Mutating a nanobody against a Rhodospirillaceae N-acetyltransferase

The surface covered by the binder was a patch of beta strands and neighbouring loops on an N-acetyltransferase from a Rhodospirillaceae bacterium. The binder was a nanobody of 124 residues, numbered here sequentially along its chain. All structures and binding effects came from computation, and none was measured.

Target sequence: MDDTTIRVINDDTVVIANDNTTIGYATFEKASGTLSYIFVNPAFRRRGYGARLLAASEKEAKKPLKPAEPISPLGRKFFSIIAKV

Starting nanobody: QVQLQESGGGLVQAGGSLRLSCAASEHDSSTFYMGWFRQAPGKEREFVAAIDVRVGLPYYADSVKGRFTISRDNAKRTQYLQMSSLKPEDTAVYYCAALGSLILSRDPGDWDYWGQGTQVTVSS

In silico complex, binder last:
Amino acid sequence: MDDTTIRVINDDTVVIANDNTTIGYATFEKASGTLSYIFVNPAFRRRGYGARLLAASEKEAKKPLKPAEPISPLGRKFFSIIAKV
Amino acid sequence: QVQLQESGGGLVQAGGSLRLSCAASEHDSSTFYMGWFRQAPGKEREFVAAIDVRVGLPYYADSVKGRFTISRDNAKRTQYLQMSSLKPEDTAVYYCAALGSLILSRDPGDWDYWGQGTQVTVSS
């Protein structure tokens, strides 16, 4: 069973975790419509958690989000993949 | 290097409350979790609680869920363990610790820095 939970913290952060550890999180700025940072623990990558973090962040911001500059190399790859969907 | 200092231990009656504090001497950007372990006489150290320092998400041992709350003040580099509904079985030396792994481990052998410990005694 998928025991993961998604939580919103301080209106600017979305966290995905299971009972044992943090899987990933994202930070965003509602006013500018930007995703400031996204992180997925390497042990959990390529399992859709990044897309889930983006979707939950956009739901909380109530608008599409664009990457803030500069972003990590993984963040650049992530947005490239999502943009092609 | 980073030094951890616990405080707040003491003697309390069963059903009572106690708040432990742990302050870090300086910031360590490679620390991802701060936590508490405890060791009762004749037993091994056991995991109590941890907090992800980046996002503030807490984790608890089953034996303390609903009774203990971990929190952190990042500006003070201090985490707290609020203990409520205390039982004699909670009597132990409580240790603050720091973990530099992205995956939370409940094995004390995986944790990098330790405080000196603070005694909590719960009388029946």

Each step mutated the running best, which at first was the starting nanobody.

Step 1 was Y33F+V55L. Y33, in CDR1, hydrogen-bonded to target T21 and T22, while V55, in CDR2, rested against target V15 and Y25. The prediction was that this variant should bind far less tightly than the running best. No reliable bound arrangement emerged. Losing the tyrosine hydroxyl or crowding the strands with leucine could each have contributed.

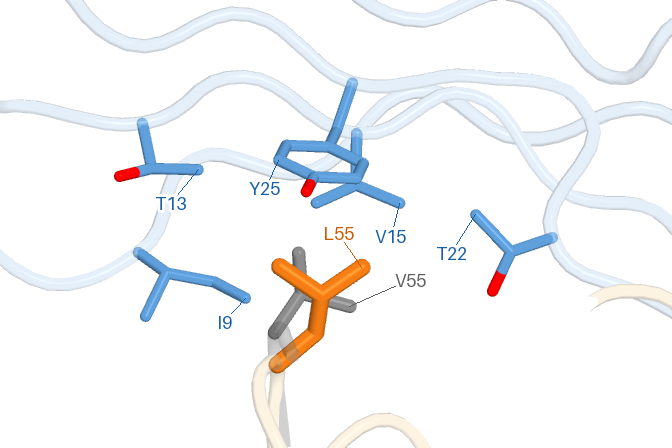
V55L near target V15, T22 and Y25, with the old side chain in gray, the new one in orange and target residues in blue. Only one of the repeated predictions is pictured each time, with dashes for its possible hydrogen bonds; the text goes by what most predictions agree on, which may be fewer bonds.

Step 2 was D52N, in CDR2, where the aspartate hydrogen-bonded to target T22. Binding-wise, the variant was predicted to be severely impaired, and it could not be placed on the target with confidence. Asparagine is about the same size but swaps a charged carboxylate for a neutral amide, so the site probably depended on aspartate's charge or its strength as a hydrogen-bond acceptor.

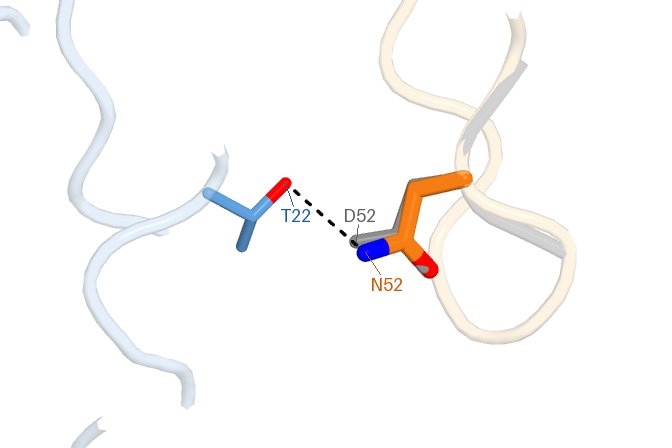
D52N beside target T22.

Step 3 was L102S, in CDR3. The leucine lay against target F39, and its backbone hydrogen-bonded to target N41. The sequence containing L102S bound with about the same predicted tightness, and the leucine stayed. Serine gave up F39 but kept the backbone bond and added a side-chain bond to N41, which binder I103 now also touched. The new contacts may have offset the lost hydrophobic one.

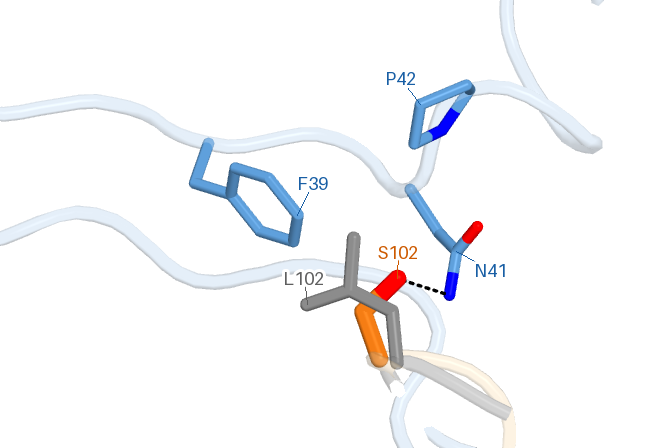
L102S with target F39, N41 and P42.

Step 4 was L104N, also in CDR3. The leucine touched target T21 and bonded to it through its own backbone. Grafting L104N onto the running best improved its predicted grip, and the mutation was carried forward. Asparagine preserved those contacts and added hydrogen bonds to target N20 from both its backbone and its side chain. Binder R106, which had been bonding to the N20 backbone, gained a bond to that side chain. An amide seemed to suit this polar loop because it could pair with groups that leucine could only cover.

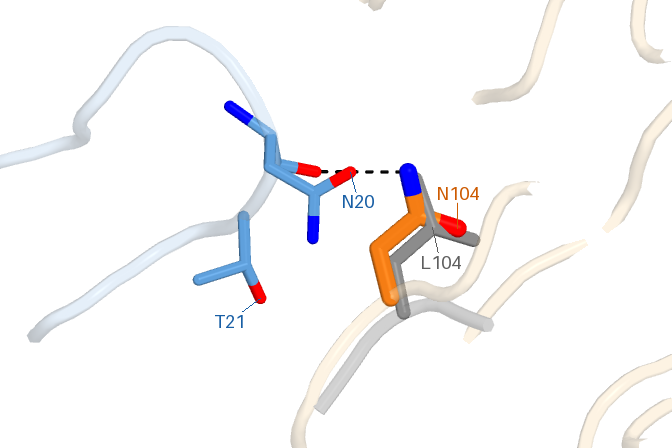
L104N next to target N20 and T21.

Step 5 was V55I, at the valine that sat on target V15 and Y25. By the calculation, this variant should bind less tightly than the running best, and it was dropped. Isoleucine touched the same partners, and the backbone of binder L102 gained a bond to target T21, so the contacts did not explain the decline. Space for an extra carbon may have been limited.

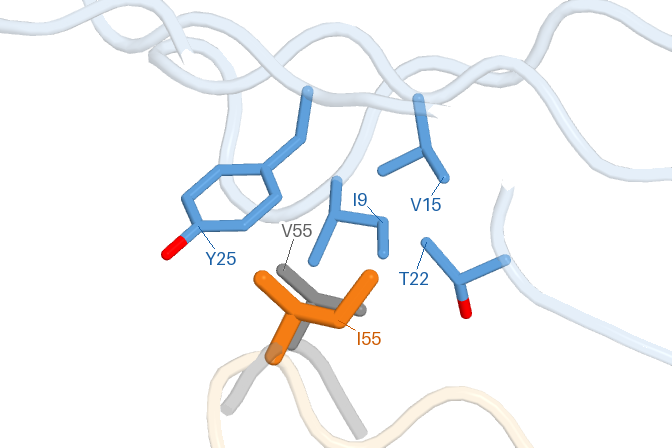
V55I among target I9, V15, T22 and Y25.

Step 6 was Y33G+L57K. Y33 was bonded to target T21 and the T22 backbone, and L57, in CDR2, leaned on target R7. Binding-wise, the variant was computed to be heavily impaired, with no trustworthy complex. Glycine removed the ring and its hydroxyl, while lysine put a positive charge near the target's arginine. Either was a plausible cause.

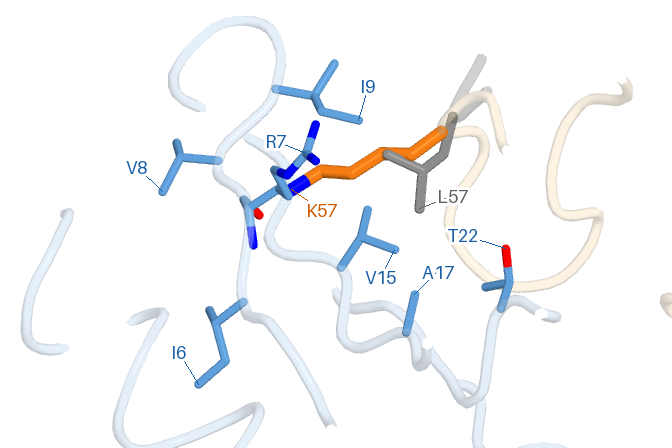
L57K, laid onto the earlier design's pose, near target R7, V15 and A17.

Step 7 was L57Y+G100R. L57 touched target R7, and G100, in CDR3, had no lasting contact. The sequence containing both bound more tightly in the prediction and became the running best. Tyrosine kept R7 and extended to target V15 and A17, while R100 stayed out of steady contact. Binder Y33 regained its bond to the T22 side chain, and I103 slipped off target T21. A broad ring covering more of the strands was an appealing explanation, although neither mutation was tried alone.

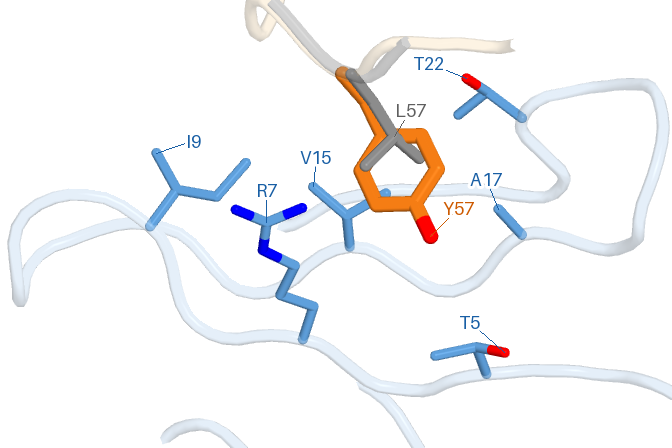
L57Y over target R7, V15 and A17.

Step 8 was P108A, at a CDR3 proline that made no steady contact with the target. Grafting it onto the running best left the predicted grip essentially unchanged, and it was not kept. Alanine did not engage the target either, and the loop apparently had little need of proline's rigidity here.

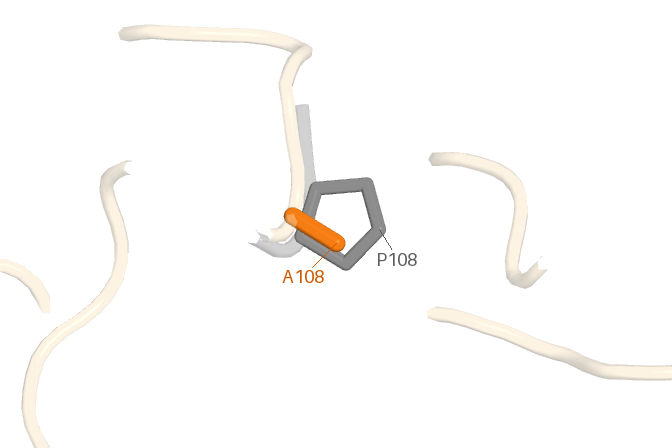
P108A, with no target residue close enough to be drawn.

Step 9 was Y33V, replacing the tyrosine that hydrogen-bonded to target T21 and T22. According to the model, this variant should bind much less tightly than the running best. Valine held no contact with the target, though binder N104 picked up packing against target N20. With no accompanying mutation, the loss could be assigned to position 33, where a short nonpolar side chain presumably could neither reach the threonines nor bond to them.

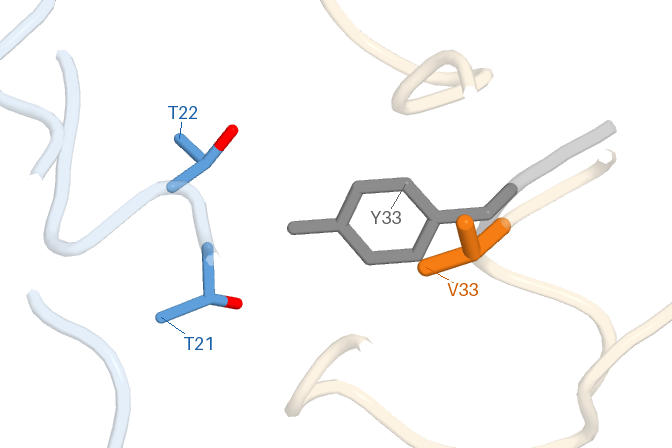
Y33V with target T21 and T22.

Step 10 was R54I, in CDR2, where the arginine lay along target Y25. Binding-wise, the variant was expected to be greatly impaired. Isoleucine still touched Y25, but binder Y33 lost its bonds to the side chains of target T21 and T22, and binder N104 shifted its packing from T21 to N20. The long, flexible arginine may have helped seat the nanobody so that those other contacts lined up.

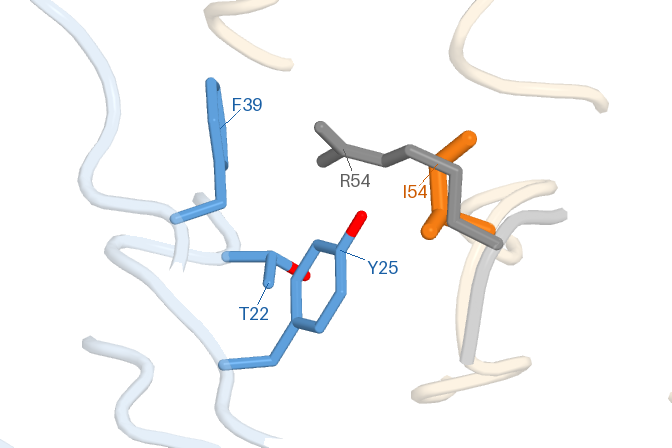
R54I near target T22, Y25 and F39.

Step 11 was R54E+L102E. R54 touched target Y25, while L102 covered target F39 and P42 and made its backbone bond to N41. The sequence containing both glutamates bound far more loosely in the prediction. E54 touched and hydrogen-bonded to Y25, E102 kept only the backbone bond, and binder D52 gained packing on target T22. Binder Y33 and N104 were disturbed just as with R54I. That resemblance suggested losing the arginine was part of the problem, though a charge beside F39 may have added to it.

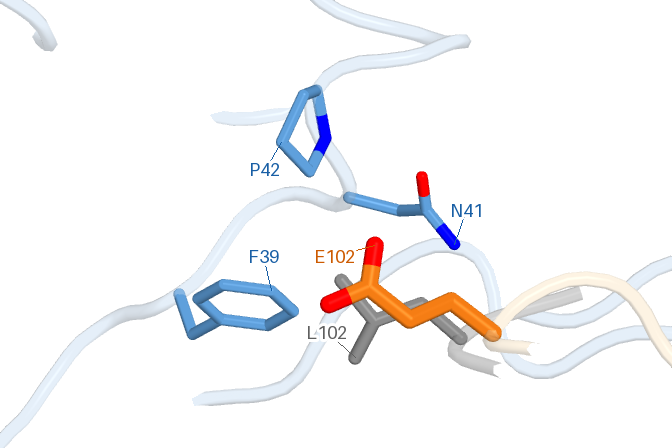
L102E with target F39, N41 and P42.

Step 12 was L102Y+R106N, both in CDR3. L102 met target F39, N41 and P42, and R106 hydrogen-bonded to target N20 and the D19 backbone. Grafting the pair onto the running best loosened its predicted grip. Tyrosine retained the leucine's contacts and added a backbone bond to target T21, but N106 fell out of contact. Binder Y33 also lost a bond to T22, while N104 gained packing on N20. Asparagine was probably too short to do the arginine's job, although the bulkier tyrosine could not be ruled out as a cause.

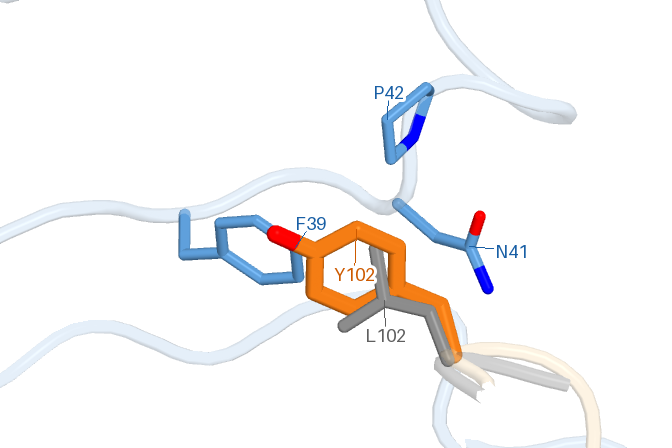
L102Y against target F39, N41 and P42.

Step 13 was G56S+I103T. G56, in CDR2, had no steady partner, and I103, in CDR3, by now rested on target F44. The computed result was that this variant should bind more tightly than the running best, and both mutations were carried forward. Threonine left F44, packed against target T21 and hydrogen-bonded to target N41, while S56 made no lasting contact. A small side chain offering both a methyl and a hydroxyl seemed well matched to these loops, but serine might also have helped by restraining CDR2.

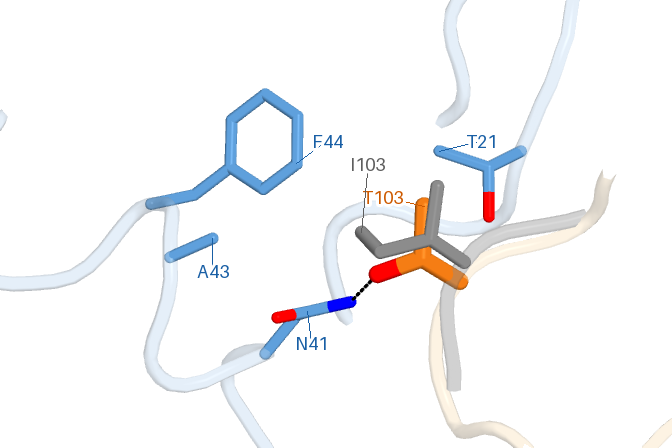
I103T among target T21, N41 and F44.

Step 14 was Y57W+Y59M, both in CDR2. Y57 covered target R7, V15 and A17. Y59 lay against target A17, N20 and T21 and hydrogen-bonded to T22 and to the backbones of T21 and T22. Binding-wise, the variant was predicted to be impaired. Tryptophan spread further, to target T5 and T22, and binder D52 gained packing on T22, but methionine only touched N20 and T21. The wider coverage possibly failed to repay the lost hydrogen bonds of Y59.

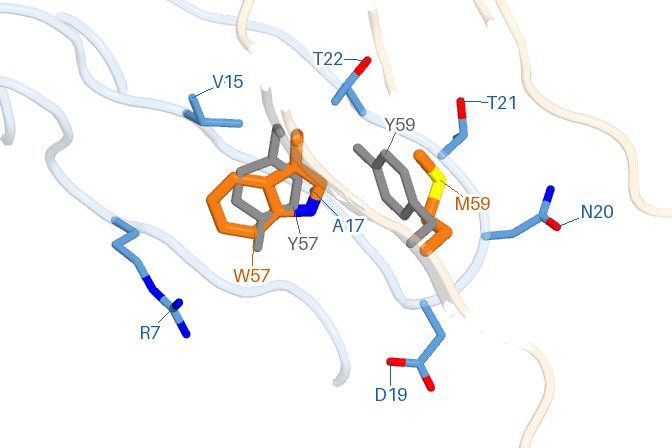
Y57W and Y59M with target R7, V15, A17, N20, T21 and T22.

Step 15 was Y33F+R54Q. Y33 was bonded to target T21 and T22, and R54 now touched target F39 as well as Y25. The sequence containing this pair bound more loosely in the calculation. Phenylalanine only grazed the threonines, and glutamine kept Y25 but not F39. The decline was milder than with Y33V or R54I, perhaps because a ring and a long polar chain were closer substitutes, though the running best had also changed since then.

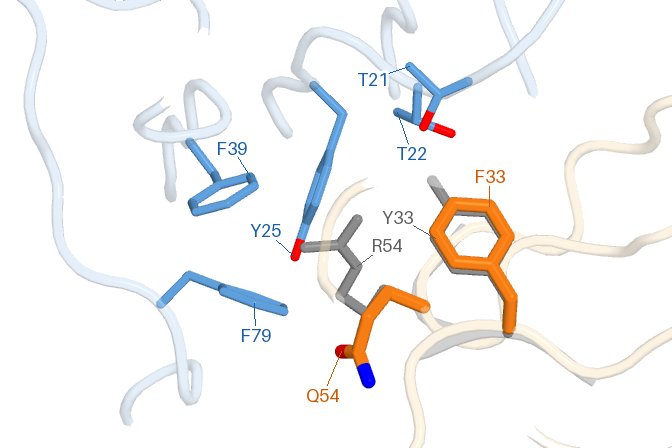
R54Q and Y33F with target T21, T22, Y25 and F39.

Step 16 was V55A, where the valine now touched target T13, V15 and Y25. Grafting it onto the running best weakened the predicted grip. Alanine reached only Y25. Since the larger isoleucine had also fared worse, valine appeared to be close to the size this spot could best accommodate.

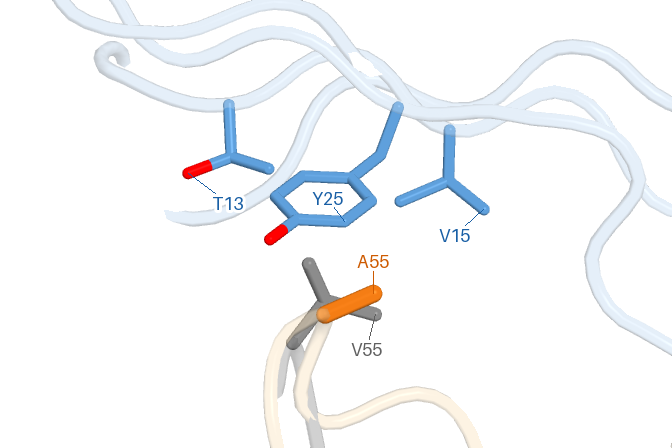
V55A near target T13, V15 and Y25.

Step 17 was Y33L+Y59N, replacing both tyrosines that hydrogen-bonded to target T21 and T22, of which Y59 also touched target A17 and N20. In the prediction, this variant should bind far less tightly than the running best, and no dependable pose was found. Leucine had no hydroxyl and asparagine lacked tyrosine's reach, so the threonines had probably lost their main partners.

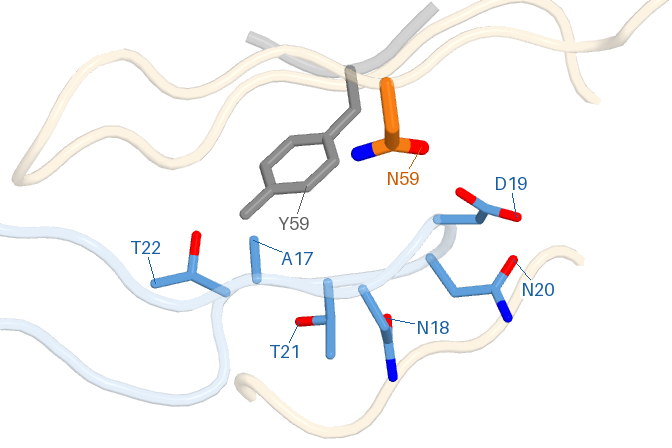
Y59N beside target A17, N20, T21 and T22.

The best design overall came from step 13 and carried G56S+L57Y+G100R+I103T+L104N. It was predicted to bind far better than the starting nanobody, with a confidently modelled interface.

Final nanobody: QVQLQESGGGLVQAGGSLRLSCAASEHDSSTFYMGWFRQAPGKEREFVAAIDVRVSYPYYADSVKGRFTISRDNAKRTQYLQMSSLKPEDTAVYYCAALRSLTNSRDPGDWDYWGQGTQVTVSS

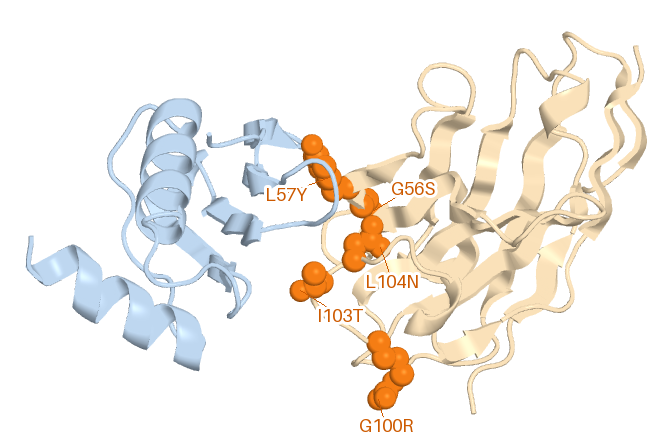
The whole final complex, with the target in pale blue, the binder in pale orange and the side chains that differ from the start as orange spheres.

The predictions favored a binder anchored by hydrogen bonds to target T21 and T22, with tyrosines at binder positions 33 and 59 and aspartate at 52. Every variant that altered one of these fared worse, although Y59 was never changed alone. Over the target's strands they favored arginine at binder position 54 against Y25 and F39, valine at 55 on T13, V15 and Y25, and tyrosine at 57 across R7, V15 and A17, the last supported only as part of a pair.

Along the target's loops, the predictions favored polar CDR3 side chains, most clearly asparagine at binder position 104 for N20. With less direct evidence, they also favored threonine at 103 for N41 and arginine at 106 for D19 and N20. Position 102 accepted leucine or serine, each keeping the backbone bond to target N41, and 108 tolerated alanine. The changes to avoid were removing the anchoring hydroxyls, neutralizing D52, replacing R54 with a branched hydrophobic or possibly an acidic residue, and making V55 larger or smaller.